# Shaping a nanobody against a phage RNA 2'-phosphotransferase

The surface this nanobody covers combines short helices with neighbouring strands and loops, and mixes hydrophobic side chains with charged ones. It belongs to an RNA 2'-phosphotransferase from unclassified Caudoviricetes, and the sequence may represent only one domain. All the complexes here are computer models, so every binding outcome is a prediction and none is a measurement.

Target: MKLYHATDFDNLGKILAEGLKPSAGVIYLAESYEKALAFLSLRNVDTIVVLELEVDIEKCTESFDHNEKMFCSLFHFDTCRAWTYDKTIEVDDIDFSKARKYDRK

Starting nanobody: QVQLQESGGGLVEAGGSLRLSCLGSGLTEDFDFIGWFRQAPGKEREFVASIIFGRGSTNYADSVKGRFTISRDNAKNTVYLQMSSLKPEDTAVYYCAGFSGGRAVVWGQGTQVTVSS

This is the structural model for those sequences.
Amino acid sequence: MKLYHATDFDNLGKILAEGLKPSAGVIYLAESYEKALAFLSLRNVDTIVVLELEVDIEKCTESFDHNEKMFCSLFHFDTCRAWTYDKTIEVDDIDFSKARKYDRK
Amino acid sequence: QVQLQESGGGLVEAGGSLRLSCLGSGLTEDFDFIGWFRQAPGKEREFVASIIFGRGSTNYADSVKGRFTISRDNAKNTVYLQMSSLKPEDTAVYYCAGFSGGRAVVWGQGTQVTVSS
Repeated sequence: MKLYHATDFDNLGKILAEGLKPSAGVIYLAESYEKALAFLSLRNVDTIVVLELEVDIEKCTESFDHNEKMFCSLFHFDTCRAWTYDKTIEVDDIDFSKARKYDRK
Repeated sequence: QVQLQESGGGLVEAGGSLRLSCLGSGLTEDFDFIGWFRQAPGKEREFVASIIFGRGSTNYADSVKGRFTISRDNAKNTVYLQMSSLKPEDTAVYYCAGFSGGRAVVWGQGTQVTVSS
């Protein structure tokens, strides 16, 4: 299943070499580029990259840690679901050709 | 097609210096990011340094911080990695790679750096 992760563009070099590693025990995953970007938009990050990941959804846990109603209202989404994954997503499971850069400055 | 080519590798004594070059047509126009990576035999590829075009932001792995400097020369379409205070553990094949959204990552062929003790 394809899921999405937004992170600081400064992290891309390490991700290209080592894959995407959990931070504080988990990796947060979103339904689309726009929803991943929305989750990170509340942080002070100047340049964002959103990665497209191939993951086994059965090995993920749905997260309810965010305020879904707030995100749907602010960004005009119908849904804003999230999942966690507690292991490294290896380089071969990341399609860097579909990664998108978003520049806030 | 855009291609990247590394040069400047070689044999150097510990404590020495080398400058690697990554040459490619239209580097600043074709890429958002150029990075240096290295791979020693039997080990996984490791991030070394990167430069983000536009902002000019640079990033370094902790293992090379203070010893290596990444820079660019847009007139020559070249990104450099200046390596100083070299250690035997810096021995690896060094690759440059370019990222631009919507395209596959472009990797160079690699250049060997060997640091003797």

Numbering runs sequentially along each chain, without an antibody scheme. A script chooses the mutations, always in the binder, and each trial is compared with the baseline, the best design so far.

## Trial 1

Q: What happens when CDR3 phenylalanine 99 is changed to histidine?

A: Predicted affinity falls sharply. The binder's Phe99 rests against target Phe9, Leu12 and Ala99, whereas the variant cannot be placed reliably. A smaller, more polar ring probably suits these hydrophobic neighbours poorly.

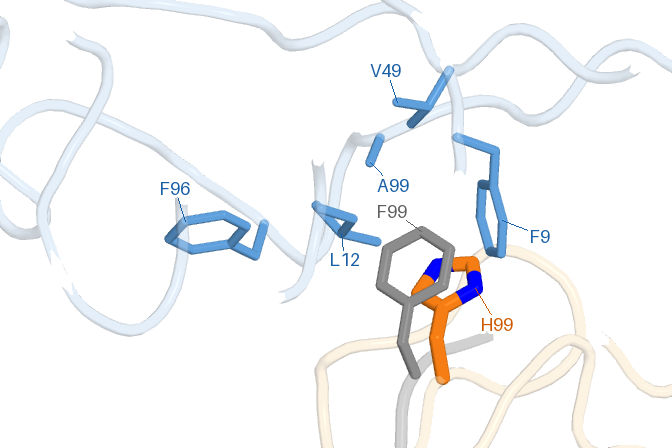
Phenylalanine 99 to histidine near target Phe9, Leu12 and Ala99, with the old side chain gray, the new one orange and target residues blue. Throughout, dashed lines are the polar contacts of just the one model drawn; a bond that most other predictions lack is treated as absent in the text.

## Trial 2

Q: How does glycine 102 to tryptophan, also in CDR3, fare?

A: It brings a large predicted loss. The binder's Gly102 makes a backbone hydrogen bond with the backbone of target Ser97, but with tryptophan no dependable complex emerges. This close approach may need glycine's small size or flexibility.

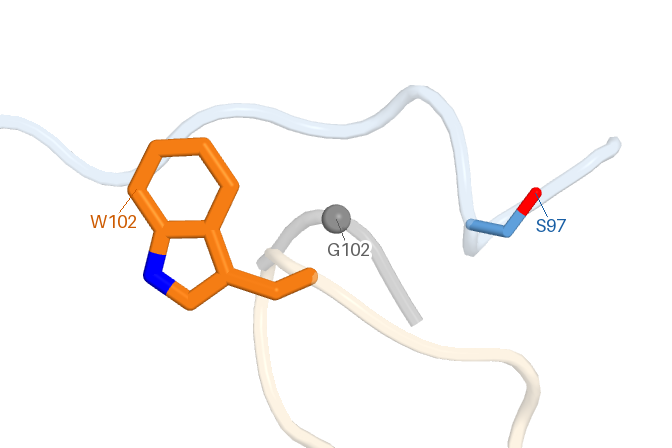
Glycine 102 to tryptophan beside target Ser97.

## Trial 3

Q: In CDR1, what follows from phenylalanine 33 to threonine?

A: The modelled interface deteriorates badly. The original ring lies on target Phe9, Gly13 and Leu16, and the variant's position is uncertain. Glycine leaves a flat spot on a helix, which threonine is probably too short to cover.

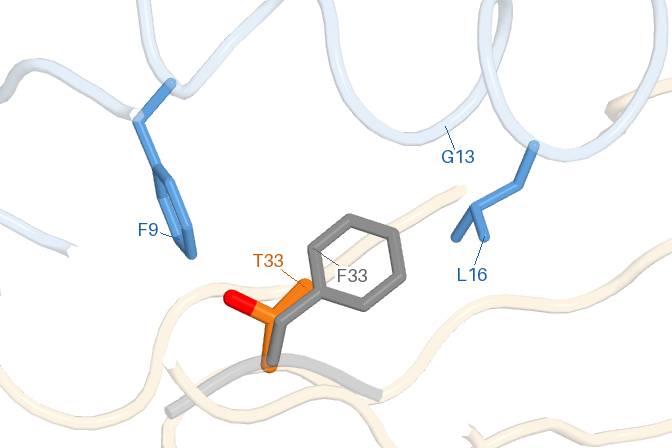
Phenylalanine 33 to threonine, overlaid on the earlier pose, with target Phe9, Gly13 and Leu16.

## Trial 4

Q: And phenylalanine 33 to aspartate?

A: This is predicted to be strongly deleterious, and it leaves no trustworthy pose. Aspartate removes the same ring and would put a charge against a nonpolar patch, where giving up its surrounding water is likely to be costly.

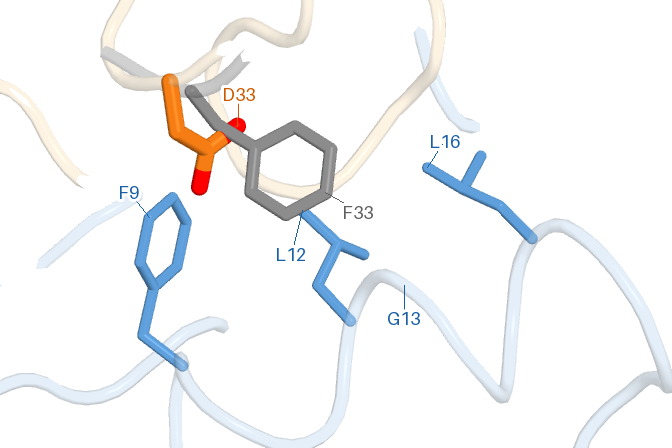
Phenylalanine 33 to aspartate, overlaid on the earlier pose, with target Phe9, Leu12, Gly13 and Leu16.

## Trial 5

Q: What does alanine 104 to proline do in CDR3?

A: Predicted affinity rises, and this design becomes the baseline. Alanine only grazes target Ser97, while proline packs against it. Proline also restricts the backbone, so it may hold the loop in a suitable shape. The gain comes despite the loss of a salt bridge between binder Arg55 and target Asp46.

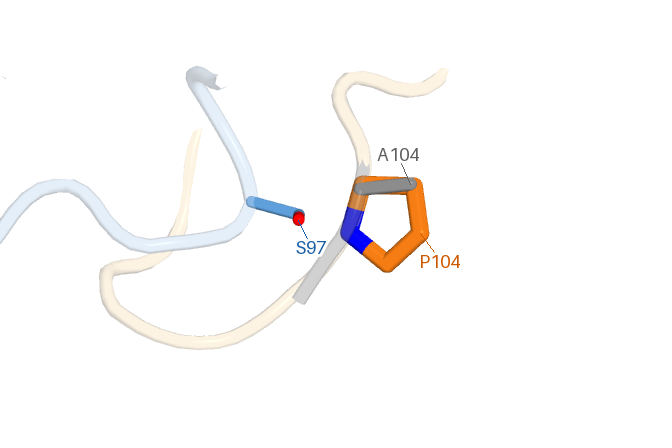
Alanine 104 to proline beside target Ser97.

## Trial 6

Q: What about phenylalanine 33 to tryptophan?

A: The mutation is predicted to be neutral, so phenylalanine stays. Tryptophan keeps target Phe9, Gly13 and Leu16 and adds Leu12, and binder Asn59 gains a hydrogen bond to the backbone of target Asp10. However, binder Asp32 loses its packing on target Phe9, as do binder Ile52 and Asn59 on target Asp10. These changes may cancel out.

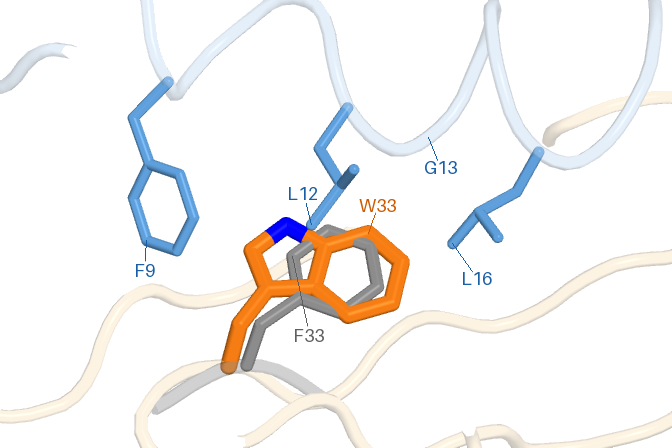
Phenylalanine 33 to tryptophan with target Phe9, Leu12, Gly13 and Leu16.

## Trial 7

Q: Suppose we combine isoleucine 52 to methionine, arginine 55 to asparagine, glycine 101 to valine and glycine 102 to glutamine?

A: Predicted affinity drops steeply, with no reliable placement. In the baseline, binder Ile52 in CDR2 packs on target Phe9 and Asp10, and binder Arg55 hydrogen-bonds to target Thr47. In CDR3, Gly101 brushes target Ala99, and Gly102 bonds to the backbone of target Ser97 and Ala99. Trial 2 makes position 102 a suspect, but the blame cannot be apportioned.

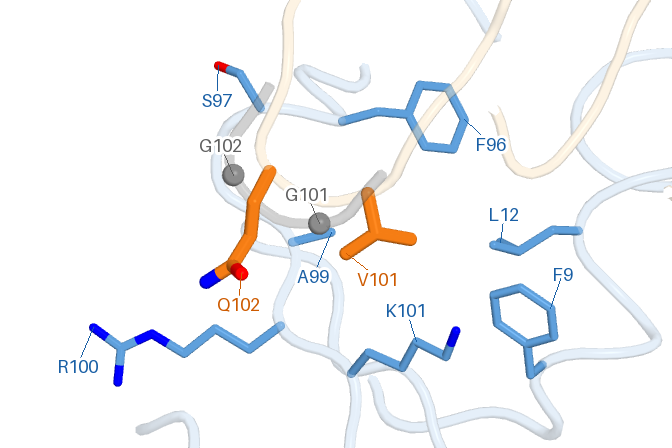
Glycine 101 to valine and glycine 102 to glutamine near target Ser97, Ala99 and Lys101.

## Trial 8

Q: What comes of aspartate 32 to tryptophan, phenylalanine 33 to threonine, arginine 55 to leucine and proline 104 to threonine?

A: The set is predicted to diminish binding greatly, and its pose is unresolved. It gives up the salt bridge from binder Asp32 in CDR1 to target Lys101, the arginine's bond to target Thr47 and the proline that meets target Ser97. Threonine at 33 already causes a large predicted loss alone, so we learn little about the other mutations.

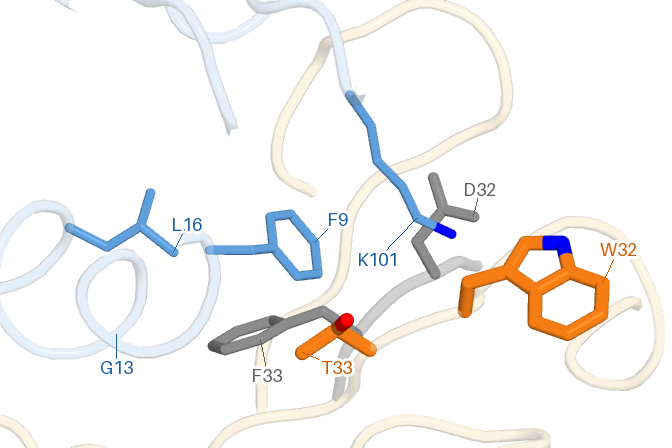
Aspartate 32 to tryptophan and phenylalanine 33 to threonine, overlaid on the earlier pose, with target Phe9, Leu16 and Lys101.

## Trial 9

Q: How does the design respond to glutamate 29 to aspartate in CDR1?

A: Predicted affinity holds steady, and the baseline stands. Neither residue touches the target consistently, so shortening the side chain while keeping its charge has little to disturb.

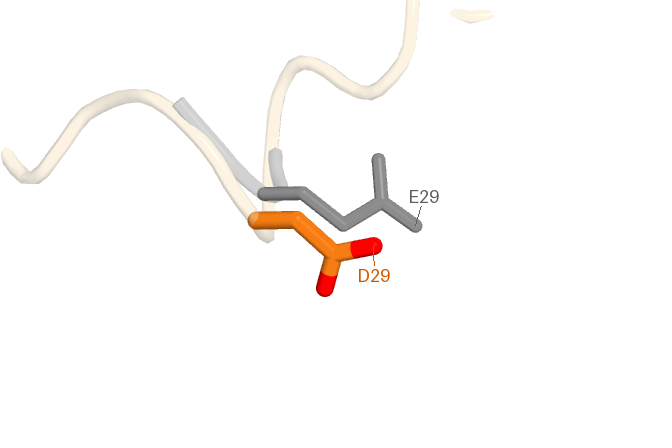
Glutamate 29 to aspartate, with no target residue close enough to draw.

## Trial 10

Q: What results from aspartate 32 to leucine, isoleucine 52 to valine, serine 57 to methionine and phenylalanine 99 to isoleucine?

A: A large predicted loss results, without a credible pose. Binder Ser57 in CDR2 only skims target Asp10, but the other original residues all pack on target Phe9. Disturbing that cluster and removing the salt bridge to target Lys101 could both contribute, although this trial isolates neither.

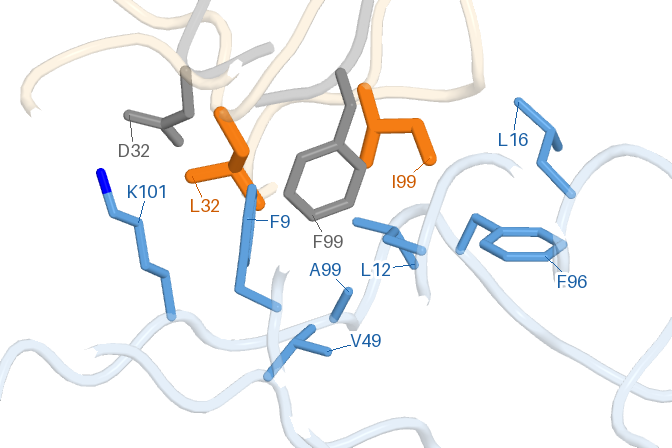
Phenylalanine 99 to isoleucine and aspartate 32 to leucine near target Phe9, Leu12 and Lys101.

## Trial 11

Q: What is the effect of isoleucine 52 to leucine?

A: Predicted affinity falls. Isoleucine meets target Phe9 and Asp10, whereas leucine keeps only Phe9, and binder Asp32 loses its own packing on that ring. The two side chains are isomers, which suggests that the position of the branch matters to the fit.

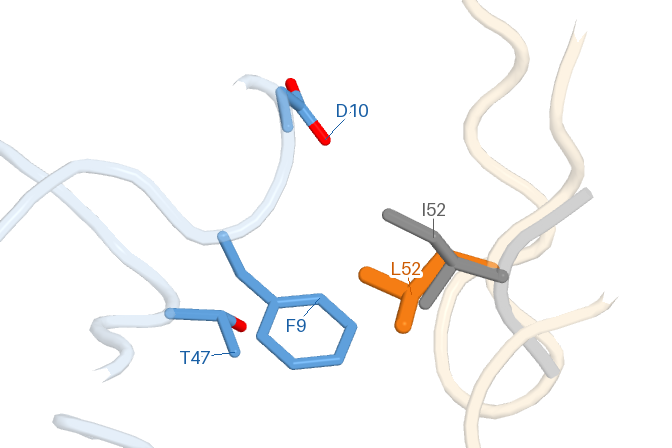
Isoleucine 52 to leucine with target Phe9, Asp10 and Thr47.

## Trial 12

Q: Where does asparagine 59 to arginine, in CDR2, take us?

A: It is predicted to be deleterious. Arginine keeps the packing on target Asp10 and adds a hydrogen bond to target Asn11, while binder Arg55 regains its salt bridge to target Asp46. Yet binder Arg103 loses its backbone bond with target Ser97. These contacts do not clearly explain the loss, but extra polar bonds evidently guarantee nothing.

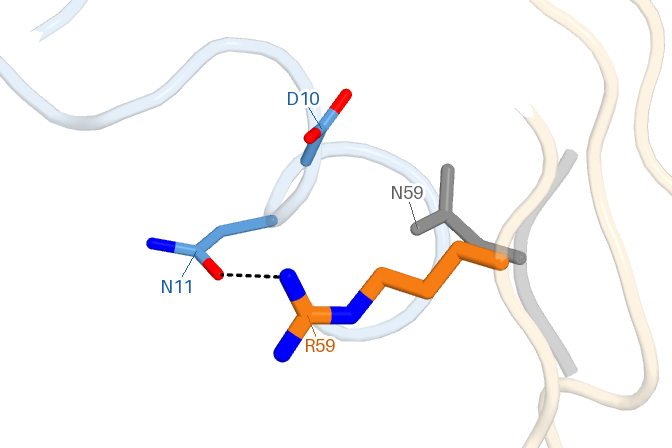
Asparagine 59 to arginine with target Asp10 and Asn11.

## Trial 13

Q: What if the only mutation is isoleucine 52 to valine?

A: The modelled interface deteriorates. Valine retains target Phe9 but loses Asp10, and binder Asn59 also stops packing on target Asp10. Backbone bonds vanish between binder Gly102 and target Ala99, and between binder Arg103 and target Ser97. Together with leucine, this suggests that isoleucine's length and branching both help seat the binder.

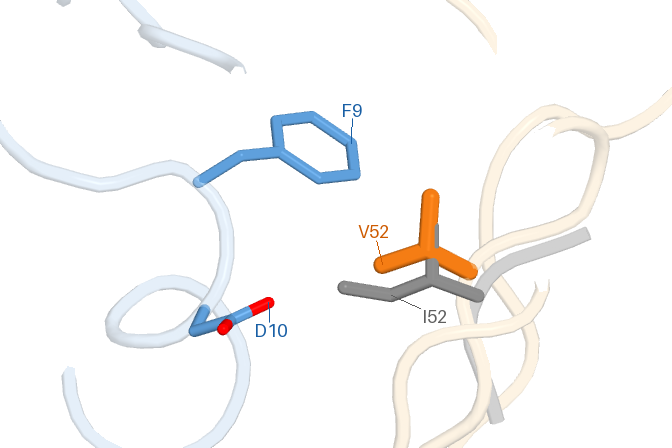
Isoleucine 52 to valine with target Phe9 and Asp10.

## Trial 14

Q: How does arginine 103 to tyrosine play out in CDR3?

A: Predicted affinity is about the same, so arginine remains. Its backbone bond with target Ser97 gives way to glancing contact with target Phe96 and Ser97, and binder Gly102 loses its bond to target Ala99. Binder Arg55 now packs and forms a salt bridge with target Asp46, perhaps compensating.

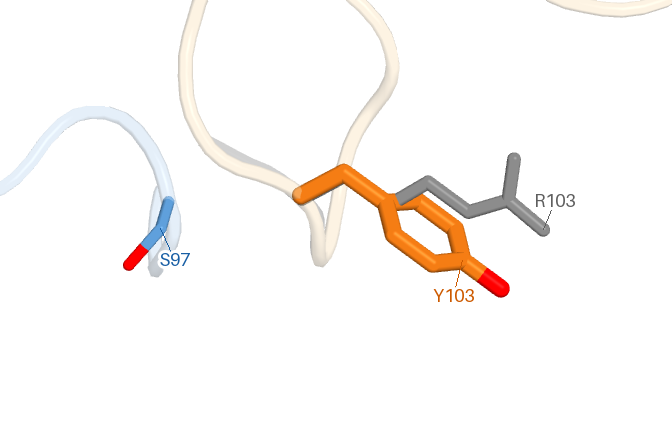
Arginine 103 to tyrosine beside target Ser97.

## Trial 15

Q: What do we get from phenylalanine 99 to threonine?

A: We get a severe predicted loss and no dependable complex. The ring's contacts with target Phe9, Leu12 and Ala99 seem hard to replace with a small polar group. Like histidine, threonine offers less hydrophobic surface.

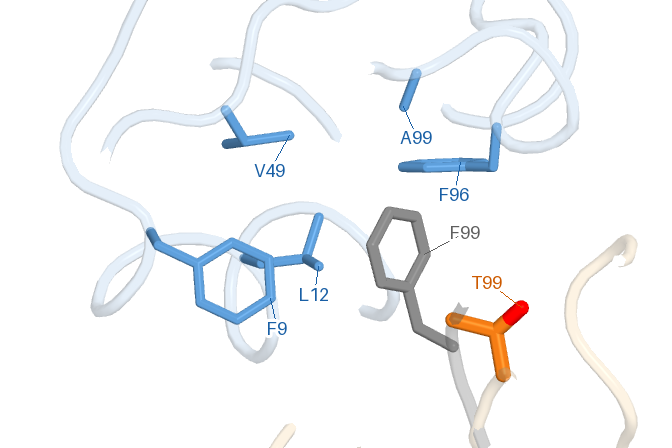
Phenylalanine 99 to threonine, overlaid on the earlier pose, with target Phe9, Leu12 and Ala99.

## Trial 16

Q: And phenylalanine 99 to tryptophan?

A: This is predicted to boost binding greatly, giving a new baseline. Tryptophan keeps target Phe9, Leu12 and Ala99 and extends to target Val49, Arg100 and Lys101. It also hydrogen-bonds to the backbone of target Phe96, presumably through its ring NH. The larger ring appears to fill the site better while satisfying its own polar group. Elsewhere, binder Asn59 gains a hydrogen bond to target Asp10, and binder Arg103 loses its bond with target Ser97.

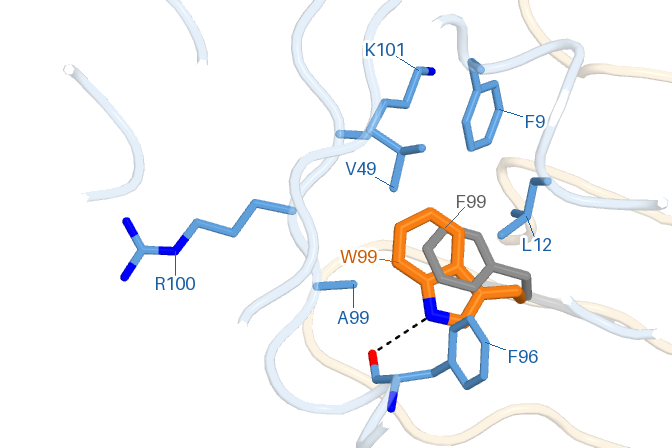
Phenylalanine 99 to tryptophan with target Phe9, Leu12, Val49, Phe96 and Lys101.

## Trial 17

Q: What follows from aspartate 32 to serine, phenylalanine 33 to tyrosine, isoleucine 52 to leucine and arginine 55 to leucine?

A: Predicted affinity plunges, and the pose becomes uncertain. The set removes the charges behind two salt bridges, binder Asp32 to target Lys101 and binder Arg55 to target Asp10, and adds a hydroxyl to the ring covering the hydrophobic helix face. Leucine at 52 is unfavorable alone in trial 11, but each mutation's share here is unknown.

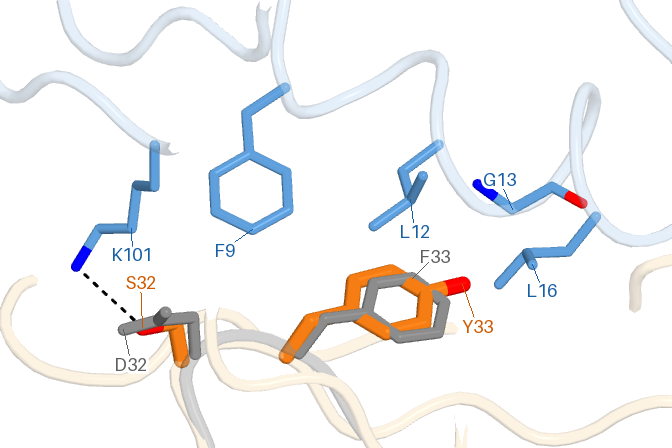
Phenylalanine 33 to tyrosine and aspartate 32 to serine near target Phe9, Leu16 and Lys101.

## Trial 18

Q: What happens with glutamate 29 to serine?

A: The predicted effect is neutral, and the baseline is kept. Neither side chain makes lasting contact with the target, so the negative charge here seems dispensable.

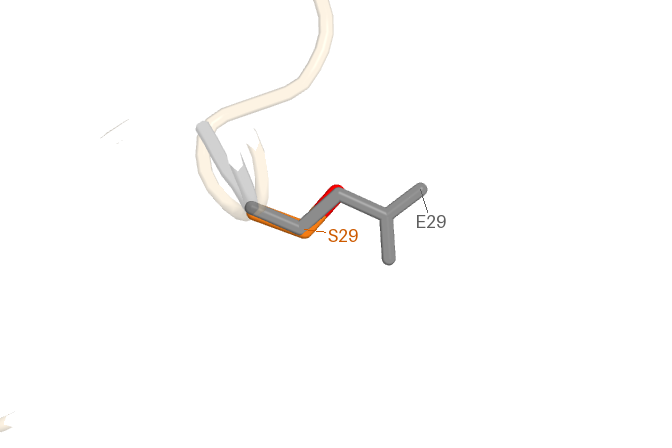
Glutamate 29 to serine, with no target residue close enough to draw.

## Trial 19

Q: What of glutamate 29 to serine together with isoleucine 34 to valine, phenylalanine 53 to tyrosine and glycine 101 to serine?

A: The modelled interface improves, and the whole set is carried forward. Binder Gly101 only brushes target Ala99 and Lys101, whereas serine packs on target Lys101 and hydrogen-bonds to its backbone. CDR1 positions 29 and 34 have no steady contact before or after. CDR2 position 53 loses its faint touch on target Lys101, and binder Asp32 stops packing on target Phe9. Ser101 is a plausible source of the gain, but it is never tested alone.

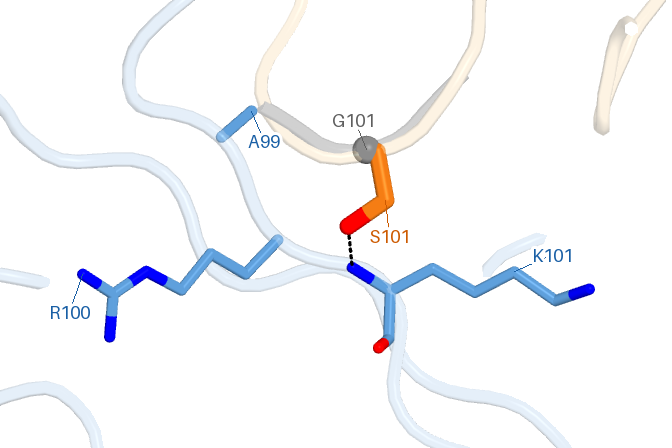
Glycine 101 to serine with target Ala99, Arg100 and Lys101.

## What this target wants

The best design comes from trial 19 and carries Ser29, Val34, Tyr53, Trp99, Ser101 and Pro104. Its interface is confidently modelled, and its predicted affinity is far above that of the start.

Final nanobody: QVQLQESGGGLVEAGGSLRLSCLGSGLTSDFDFVGWFRQAPGKEREFVASIIYGRGSTNYADSVKGRFTISRDNAKNTVYLQMSSLKPEDTAVYYCAGWSSGRPVVWGQGTQVTVSS

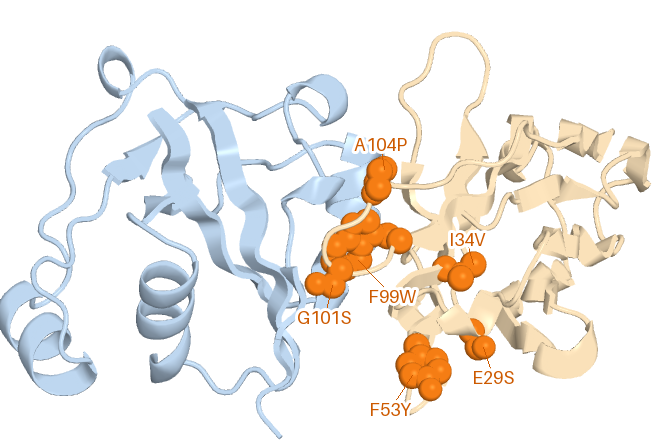
The final complex, with the target pale blue, the binder pale orange and side chains that differ from the start as orange spheres.

The predictions favor large aromatics over the target's hydrophobic patch around Phe9, Leu12, Gly13 and Leu16: tryptophan at binder position 99, and phenylalanine or tryptophan at 33. Framework Phe37 and Phe47 and CDR3 Val105 extend that cover, and framework Arg45 bonds to the backbone of target Leu16, although these positions are untested.

Along the target's stretch from Ser97 to Lys101, the models favor a compact CDR3, with proline at 104, glycine at 102 and possibly serine at 101. They prefer isoleucine at 52 against target Phe9, and asparagine over arginine at 59 beside target Asp10. Binder Asp32 keeps its salt bridge to target Lys101, though its worth is never isolated. Positions 29 and 103 tolerate the substitutions tried.

The predictions argue against smaller, more polar side chains at binder positions 33 and 99, bulk at 102, and even conservative swaps at 52.